# Antibody Fv edits at an acidic surface of an acyl carrier protein

A loop tyrosine is the only aromatic residue of this site, where it lies among acidic side chains and a hydrophobic stretch of helix. The target was an acyl carrier protein from Actinomycetes, and the binder was an antibody Fv. All structures and outcomes were computed rather than measured, with each change in binding read from how a structure prediction model scored the mutant's interface.

Target sequence: MNDDVYTFLTEVLADMNYDTAAVTPETELGPNGLDMESLAIAEVSIQVEDRYGVKFEEDEAEQLALMNLGQLVEEIVKRAAAVAK

Starting Fv: VH: EVQLQESGPSLVKPSQTLSLTCSVTGDSSSREFWSWIRKFPGNKLEYMGYIVFFGRTYYHPSLKSRISITRDTSKNQYYLQLNSVTTEDTATYYCARGVYLYWGQGTSVTVSS VL: DIVLTQSPATLSVTPGDSVSLSCRASQSIKQHLHWYQQKSHESPRLLIKYSKTLESGIPSRFSGSGSGTDFTLSINSVETEDFGMYFCQQAKNDLLTFGGGTKLEIK

Here is the predicted structure of the unmutated complex.
Amino acid sequence: MNDDVYTFLTEVLADMNYDTAAVTPETELGPNGLDMESLAIAEVSIQVEDRYGVKFEEDEAEQLALMNLGQLVEEIVKRAAAVAK
Amino acid sequence: EVQLQESGPSLVKPSQTLSLTCSVTGDSSSREFWSWIRKFPGNKLEYMGYIVFFGRTYYHPSLKSRISITRDTSKNQYYLQLNSVTTEDTATYYCARGVYLYWGQGTSVTVSS
Amino acid sequence: DIVLTQSPATLSVTPGDSVSLSCRASQSIKQHLHWYQQKSHESPRLLIKYSKTLESGIPSRFSGSGSGTDFTLSINSVETEDFGMYFCQQAKNDLLTFGGGTKLEIK
Repeated sequence: MNDDVYTFLTEVLADMNYDTAAVTPETELGPNGLDMESLAIAEVSIQVEDRYGVKFEEDEAEQLALMNLGQLVEEIVKRAAAVAK
Repeated sequence: EVQLQESGPSLVKPSQTLSLTCSVTGDSSSREFWSWIRKFPGNKLEYMGYIVFFGRTYYHPSLKSRISITRDTSKNQYYLQLNSVTTEDTATYYCARGVYLYWGQGTSVTVSS
Repeated sequence: DIVLTQSPATLSVTPGDSVSLSCRASQSIKQHLHWYQQKSHESPRLLIKYSKTLESGIPSRFSGSGSGTDFTLSINSVETEDFGMYFCQQAKNDLLTFGGGTKLEIK
């Protein structure tokens, strides 16, 4: 589950032309890491929701932007288990 | 494959409301941005706004006072309403999916007396 | 507003030529630049997303490059089916904007 979600996230980021060659679970989504814009974070969240059935609320975008990739993986896995899909 | 088809009147009188429908087929569960764009005579494209599947909208500032974008997810339909039209609203109107865009077929609208 | 300036406005070529189309942004849009082709009486078709990622089903003779403010769409060995309009579009912020287009026409 965690490895599958991590792989999916890195594929989405690569398709969005972010540099994923040096990405690790500690890589931040925000300015000190990938420096993702709000629309890019929204696009990732939409693709995650489509792939795993996990829902993110509109007001969570700022919280997502503060995560590193490992934290995002853990959050997706946690919410996917709660959805029971 | 996902297909988008715009429909509505081809002729609208000034001061009336333009109402268009975007019908989506081949997409049974996608959570996406749904946009309206128009192309004026002379090939100028204008992004009008979007709606996401959970209802959040964004409107171009110049249109904000007279535009409304809504949806009916049970019908896979997205709607554009543009109030108080003038001849300057004559254009081909497209619906589109995503932030990088997959475009519908387009529908030509003329605003004339 | 983020202004996208495309050049040249018209590019006349013979099939088999290789060409480059330019799109310049008035401020950095990083990689948030997408390219479309529109032929007469057709809707725009997505070619390249995020500056350089080729859309599925698009021939490999199309490629994109650039980041920040300067972007290029390249076509290696233009085919007769490639003639038409080419538009760039940015999605860095909620106010998406388009370039004015480049017409690729037969010489």

Binder residues carry the prefix H: (heavy chain) or L: (light chain) and are numbered sequentially along each chain. Residues without a prefix belong to the target. Each mutant was made from, and compared with, the best design so far.

In the starting model, the light chain lay against Asp15 to Tyr18 and the acidic loop bearing Asp35 and Glu37. The heavy chain covered Leu39, Ala42 and Ile46 and reached out to Glu49, Lys55 and Glu58.

## L:p.Ser51Ile

L:p.Ser51Ile, in CDR-L2, was predicted to boost binding and was carried forward. Serine and isoleucine alike only grazed Asn17, so the contacts did not explain the gain. The branched side chain may have steadied the loop, whose neighbouring residues engaged the target directly.

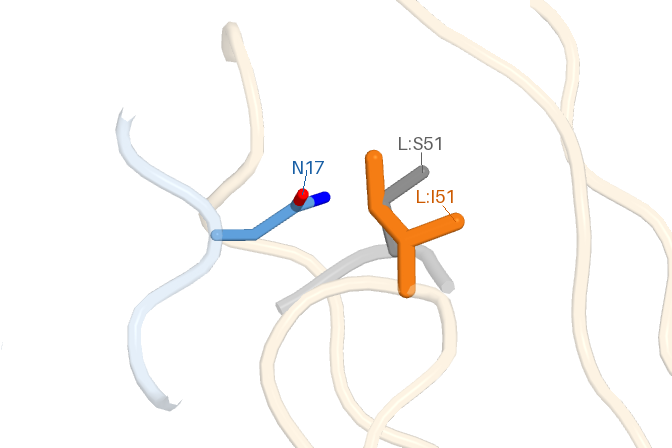
L:p.Ser51Ile beside target Asn17, with the old side chain in gray, the new one in orange and target residues in blue. Dashes in these pictures mark polar contacts in a single prediction; the discussion ignores those that don't recur across predictions.

## L:p.Lys30Glu

The CDR-L1 mutant L:p.Lys30Glu was far inferior by the score and was discarded. The lysine had formed salt bridges with Asp35 and Glu37, hydrogen-bonded to the Asp35 backbone and packed against Glu37. With glutamate, the model could not place the Fv reliably. A carboxylate would forfeit those charge pairs and probably be repelled by the acidic loop.

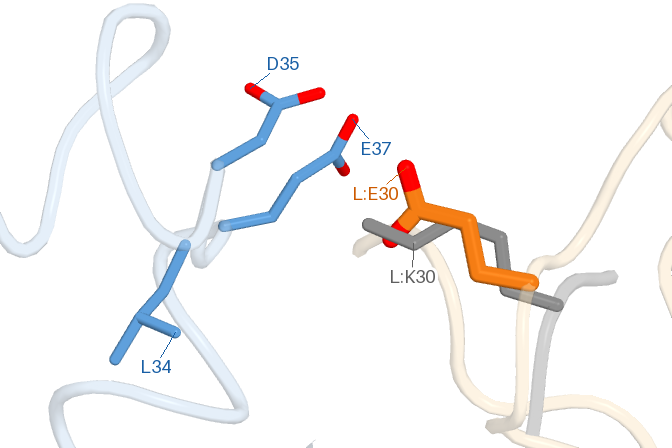
L:p.Lys30Glu with target Leu34, Asp35 and Glu37.

## H:p.Tyr100Gln

H:p.Tyr100Gln, in CDR-H3, left predicted binding about the same and was not kept. The tyrosine had hydrogen-bonded to Glu43, whereas glutamine made only marginal contact with it. That bond apparently added little, as can happen when water is an equally good partner.

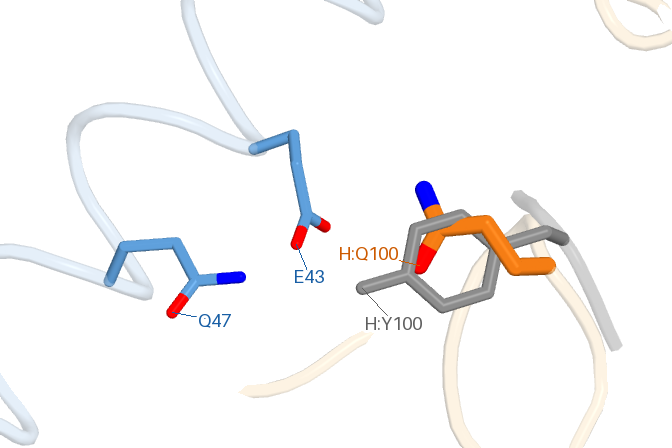
H:p.Tyr100Gln with target Glu43 and Gln47.

## L:p.Tyr50Asp

Predicted binding was greatly diminished by L:p.Tyr50Asp in CDR-L2, and tyrosine was retained. It had packed against Met16 while its backbone hydrogen-bonded to Asn17. The aspartate mutant yielded no dependable complex. Aromatic rings pair well with methionine, and a short, charged side chain probably could not replace that surface.

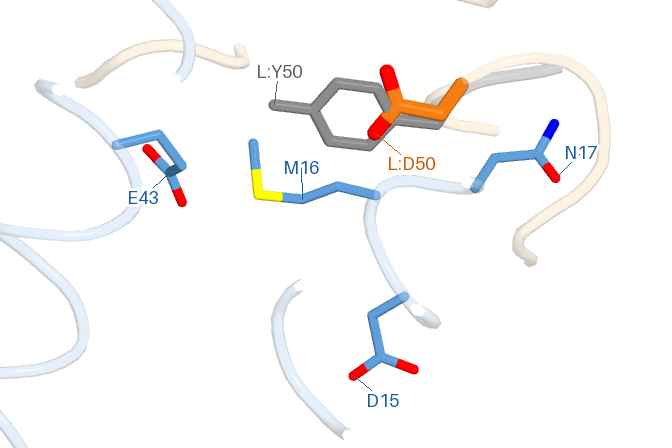
L:p.Tyr50Asp laid onto the earlier design's pose, with target Asp15, Met16, Asn17 and Glu43.

## L:p.Lys30Thr

L:p.Lys30Thr was predicted to diminish binding sharply and was rejected. The lysine's links to Asp35 and Glu37 again gave way to an uncertain placement of the Fv. Because threonine is neutral, repulsion alone could not account for both results at this CDR-L1 position. The lysine's positive charge and reach seemed to matter in themselves.

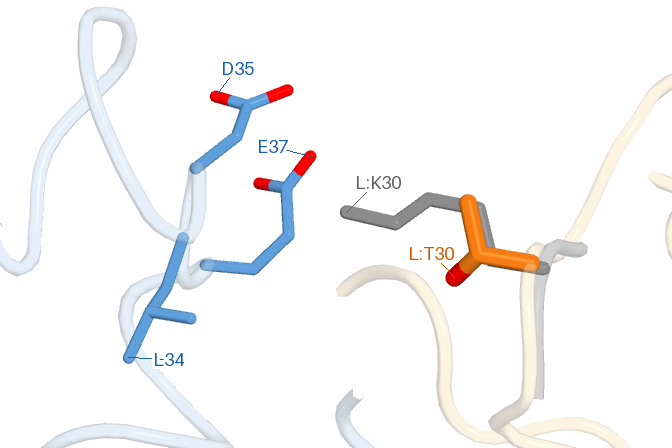
L:p.Lys30Thr with target Leu34, Asp35 and Glu37.

## H:p.Phe33Met

By the score, the CDR-H1 mutant H:p.Phe33Met was on a par with the best design so far, which stayed in place. Phenylalanine had rested on Leu39 and Ala42, while methionine only brushed Leu39 and Ile46. Elsewhere, H:Ser29 gained a hydrogen bond to Glu49, and H:Glu32 came near the like-charged Asp50. The hydrophobic patch seemed to tolerate a looser nonpolar partner, though the new hydrogen bond may have offset some loss.

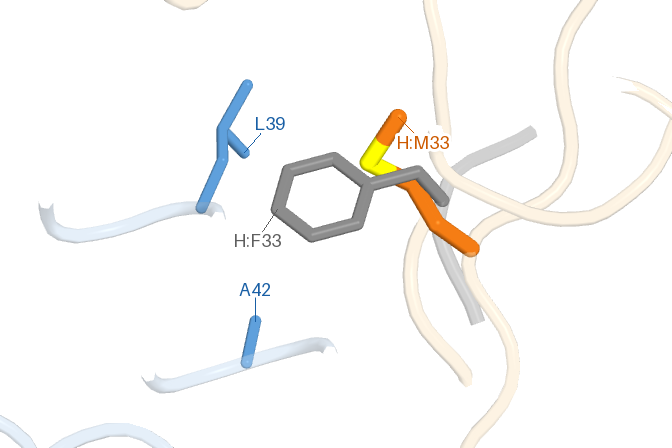
H:p.Phe33Met with target Leu39 and Ala42.

## L:p.Leu96Tyr

L:p.Leu96Tyr, in CDR-L3, proved inferior by the score and was dropped. Tyrosine packed against Leu39, which leucine had scarcely reached, so added contact did not translate into a better design. The larger ring may have shifted the heavy chain, since H:Glu32 approached the acidic Asp50. The same approach had accompanied H:p.Phe33Met with no net cost, however, so the cause remained uncertain.

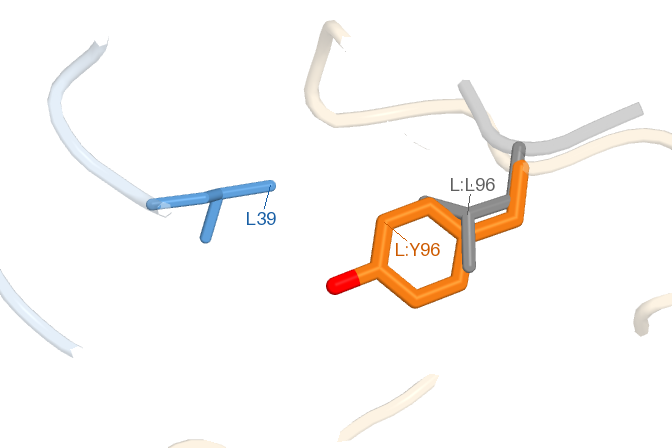
L:p.Leu96Tyr beside target Leu39.

## L:p.Asp94Arg

A large drop in predicted binding followed L:p.Asp94Arg in CDR-L3, and the edit was set aside. The aspartate had made only glancing contact with Leu39, yet the arginine mutant had no well-defined binding mode. That slight contact did not explain the loss. Aspartate may have shaped the loop, or arginine may have been too bulky. Added positive charge was evidently no general advantage against this acidic target.

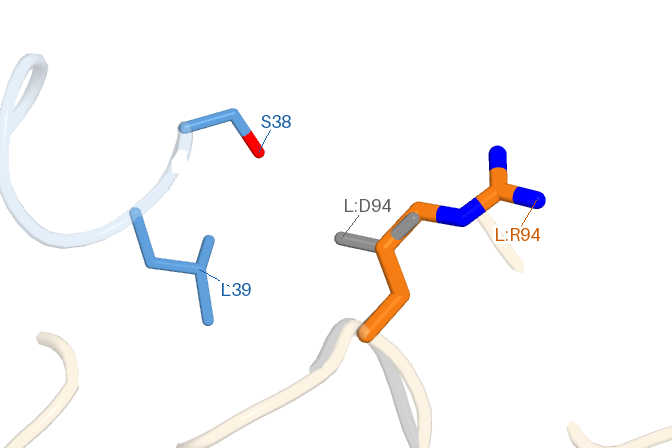
L:p.Asp94Arg laid onto the earlier design's pose, with target Ser38 and Leu39.

## L:p.Gln31Trp

L:p.Gln31Trp, in CDR-L1, was markedly inferior by the score and went no further. Glutamine had hydrogen-bonded to the Met16 backbone and lain against Asn17 and Tyr18. With tryptophan, the model settled on no trustworthy arrangement. The rigid indole was probably too large for a space that suited a slender, flexible amide.

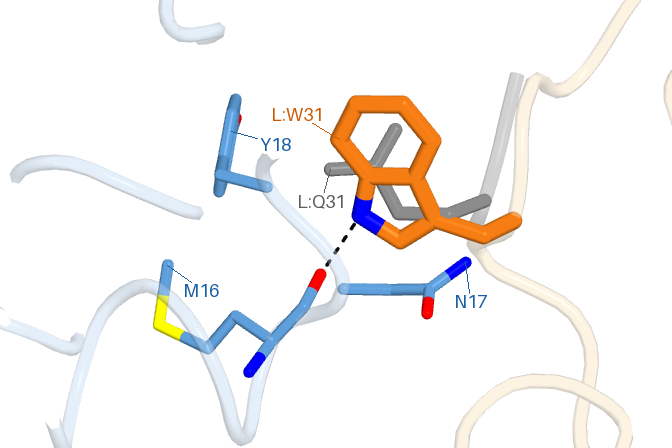
L:p.Gln31Trp with target Met16, Asn17 and Tyr18.

## L:p.Tyr50Ser

L:p.Tyr50Ser was predicted to diminish binding greatly, so tyrosine stayed at this CDR-L2 position. The complex that had held the ring against Met16 and the backbone against Asn17 was no longer predicted with confidence. Serine lacks the charge of aspartate, which pointed to the missing ring as the shared cause. A backbone hydrogen bond is available to either replacement in principle, but may depend on the ring to position it.

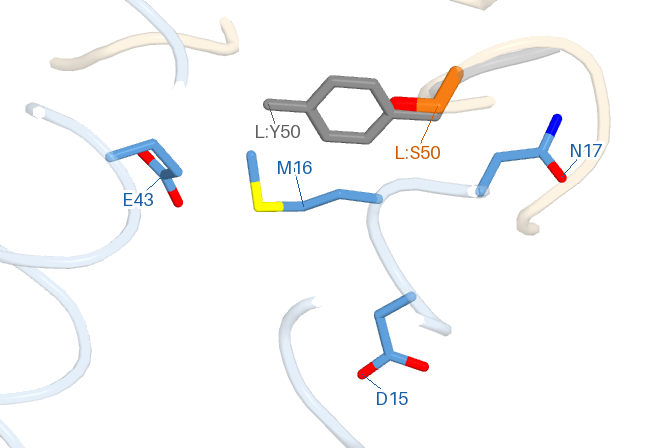
L:p.Tyr50Ser laid onto the earlier design's pose, with target Asp15, Met16, Asn17 and Glu43.

## H:p.Phe53Tyr

The CDR-H2 mutant H:p.Phe53Tyr was superior by the score and became the best design so far, with L:Ile51 retained. Neither ring made persistent contact with the target. Nearby, H:Arg31 gave up its packing and salt bridge with Glu49 and hydrogen-bonded to Ser45 instead. Any benefit of the added hydroxyl was presumably indirect, as this exchange offered no clear explanation.

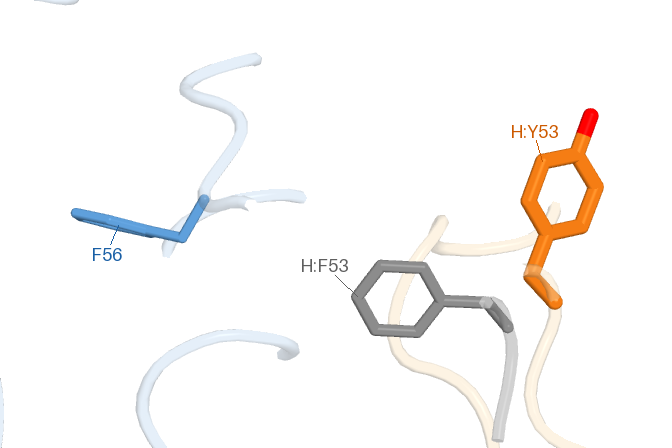
H:p.Phe53Tyr with target Phe56.

## H:p.Arg56Tyr

H:p.Arg56Tyr, in CDR-H2, steeply diminished predicted binding and was not adopted. Arginine had packed against Glu58 and formed a salt bridge with it, while tyrosine hardly reached it. H:Arg31 left Ser45, regained its salt bridge with Glu49 and packed on Lys55, without rescuing the mutant. Glu58 appeared to need a long, positively charged partner.

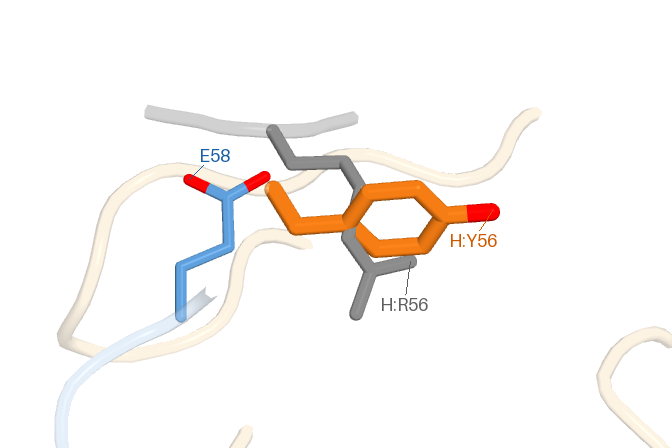
H:p.Arg56Tyr beside target Glu58.

## L:p.Thr53Asn

With L:p.Thr53Asn in CDR-L2, the design was inferior by the score, and threonine was kept. Both residues hydrogen-bonded to the Asp15 backbone, but only threonine also packed against Asp15. In addition, L:Lys52 lost its packing on Asn17 and H:Tyr100 its packing on Glu43, while H:Arg31 gained some on Glu49. The compact, branched threonine probably gave a snugness that the hydrogen bond alone could not.

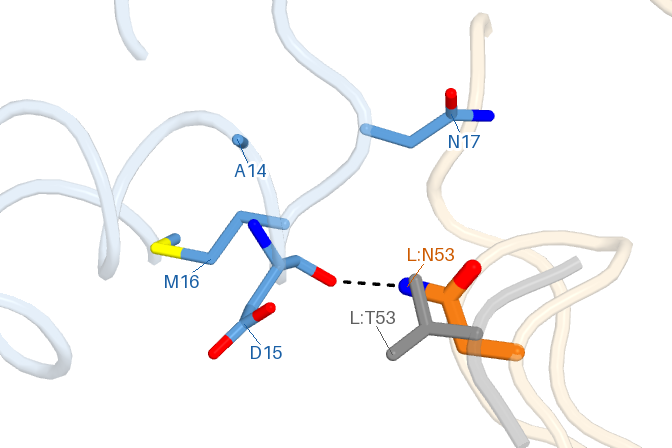
L:p.Thr53Asn with target Ala14, Asp15, Met16 and Asn17.

## L:p.Lys52Asn

L:p.Lys52Asn, also in CDR-L2, was predicted to diminish binding and was abandoned. The lysine's packing on Asn17 was replaced by a hydrogen bond to the same residue. H:Arg31 moved from Ser45 back to Glu49, and H:Glu32 drew close to the like-charged Glu43. The new bond apparently did not repay the loss of lysine's long aliphatic stem, or perhaps of its charge.

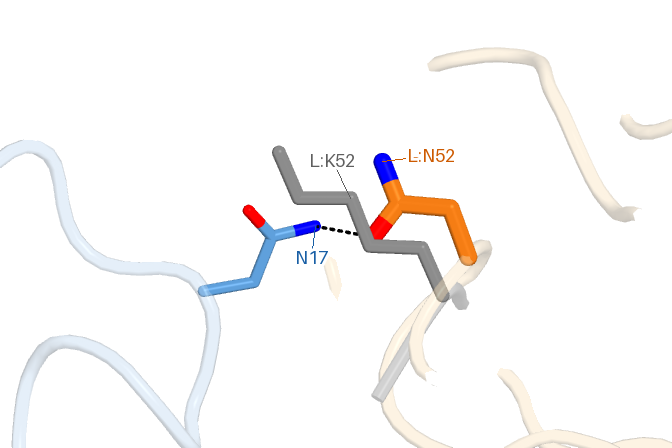
L:p.Lys52Asn beside target Asn17.

## L:p.His32Tyr

Predicted binding was boosted by L:p.His32Tyr in CDR-L1, and the edit joined L:Ile51 and H:Tyr53 in the best design so far. Histidine had hydrogen-bonded to and packed on Glu37. Tyrosine packed on both Glu37 and Ala40 and hydrogen-bonded to Tyr18 and the Glu37 backbone. Its longer reach thus tied together separate loops of the target, a plausible source of the gain. H:Arg31 also exchanged Ser45 for the Glu49 salt bridge, which brought it against the like-charged Lys55.

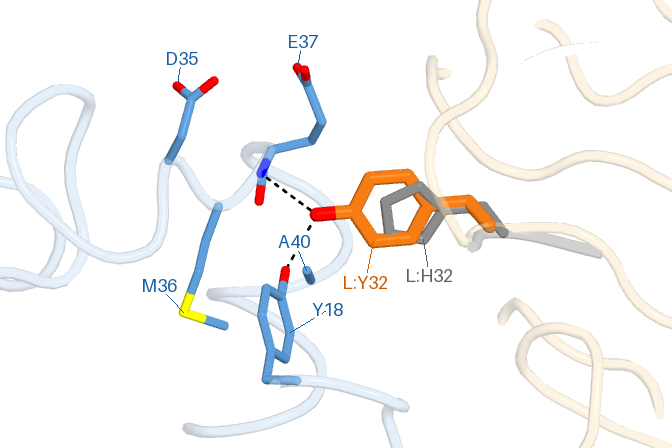
L:p.His32Tyr with target Tyr18, Asp35, Met36, Glu37 and Ala40.

## L:p.Tyr32Ser

L:p.Tyr32Ser was far inferior by the score, and the CDR-L1 tyrosine remained. Serine kept no lasting contact with Tyr18, Glu37, Ala40 or any other target residue. H:Arg31 left Glu49 and Lys55 to bond with the Glu57 backbone, and L:Lys52 gained a hydrogen bond to Asn17, but these shifts did not compensate. Together with the histidine result, this suggested that a hydroxyl helped here only on a ring large enough to fill the space and deliver it.

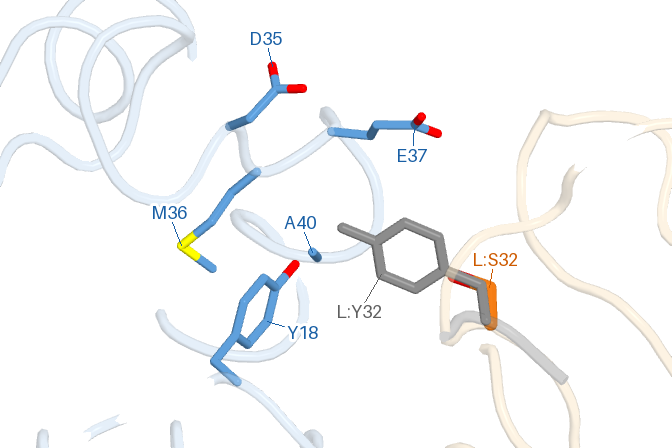
L:p.Tyr32Ser with target Tyr18, Asp35, Met36, Glu37 and Ala40.

## H:p.Glu32Asn

No appreciable change in predicted binding came from H:p.Glu32Asn in CDR-H1, and it was not retained. Asparagine packed on Ile46 as glutamate had, and it removed the like-charge approach to Glu43. H:Tyr100 also gained a hydrogen bond to Gln47. The repulsion had presumably been mild, perhaps because solvent screened it.

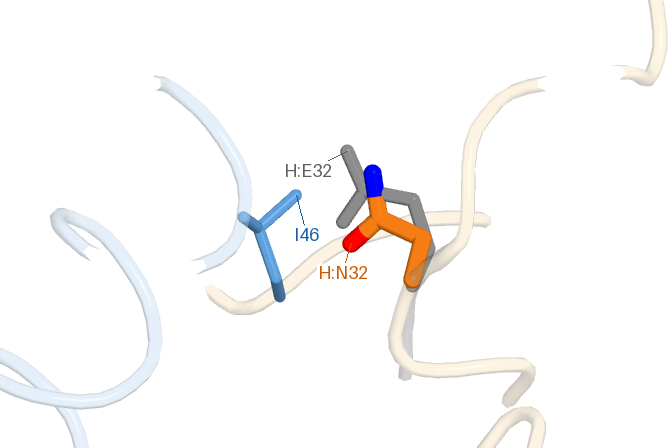
H:p.Glu32Asn beside target Ile46.

## The resulting design

The overall best design combined L:p.Ser51Ile/H:p.Phe53Tyr/L:p.His32Tyr. It was far superior to the starting Fv by the score, and its interface was predicted with confidence. Of these edits, only L:p.His32Tyr made substantial new contacts of its own.

Sequence of this design: VH: EVQLQESGPSLVKPSQTLSLTCSVTGDSSSREFWSWIRKFPGNKLEYMGYIVYFGRTYYHPSLKSRISITRDTSKNQYYLQLNSVTTEDTATYYCARGVYLYWGQGTSVTVSS VL: DIVLTQSPATLSVTPGDSVSLSCRASQSIKQYLHWYQQKSHESPRLLIKYIKTLESGIPSRFSGSGSGTDFTLSINSVETEDFGMYFCQQAKNDLLTFGGGTKLEIK

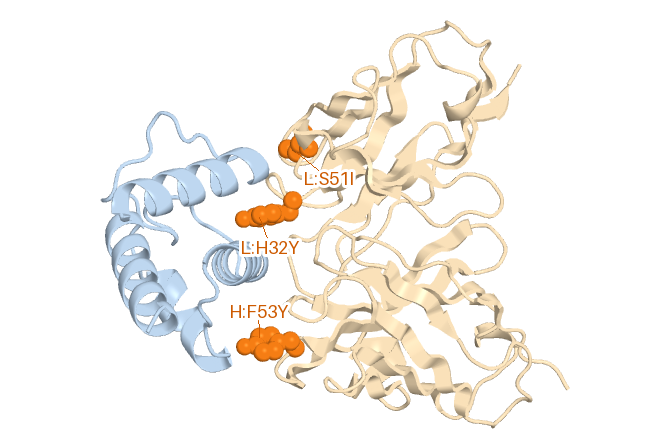
The whole final complex, with the target in pale blue, the binder in pale orange and the side chains that differ from the start as orange spheres.

## What this target wants from a binder

The predictions favored a light chain fitted closely to the target's loops. At Asp35 and Glu37 they favored a long cation, L:Lys30, and beside it a ring with a hydroxyl, L:Tyr32, spanning Tyr18, Glu37 and Ala40. From Asp15 to Tyr18 they favored an aromatic ring on Met16 (L:Tyr50), a slender amide (L:Gln31), and side chains that packed closely (L:Lys52 and L:Thr53).

On the heavy chain, the predictions favored H:Arg56 facing Glu58, although the model of the resulting design showed packing there without the salt bridge. The patch around Leu39 accepted either phenylalanine or methionine from H:33, and the polar replacements tried at H:32 and H:100 made little difference. L:Ile51 and H:Tyr53 were preferred for reasons their contacts did not reveal.

The changes to avoid, by these predictions, were removing the positive charge at L:30 or H:56, putting small residues at L:32 or L:50, and placing asparagine at L:52 or L:53. Bulky replacements at L:31, L:94 and L:96 were also disfavored, even where the original residue had made little contact with the target.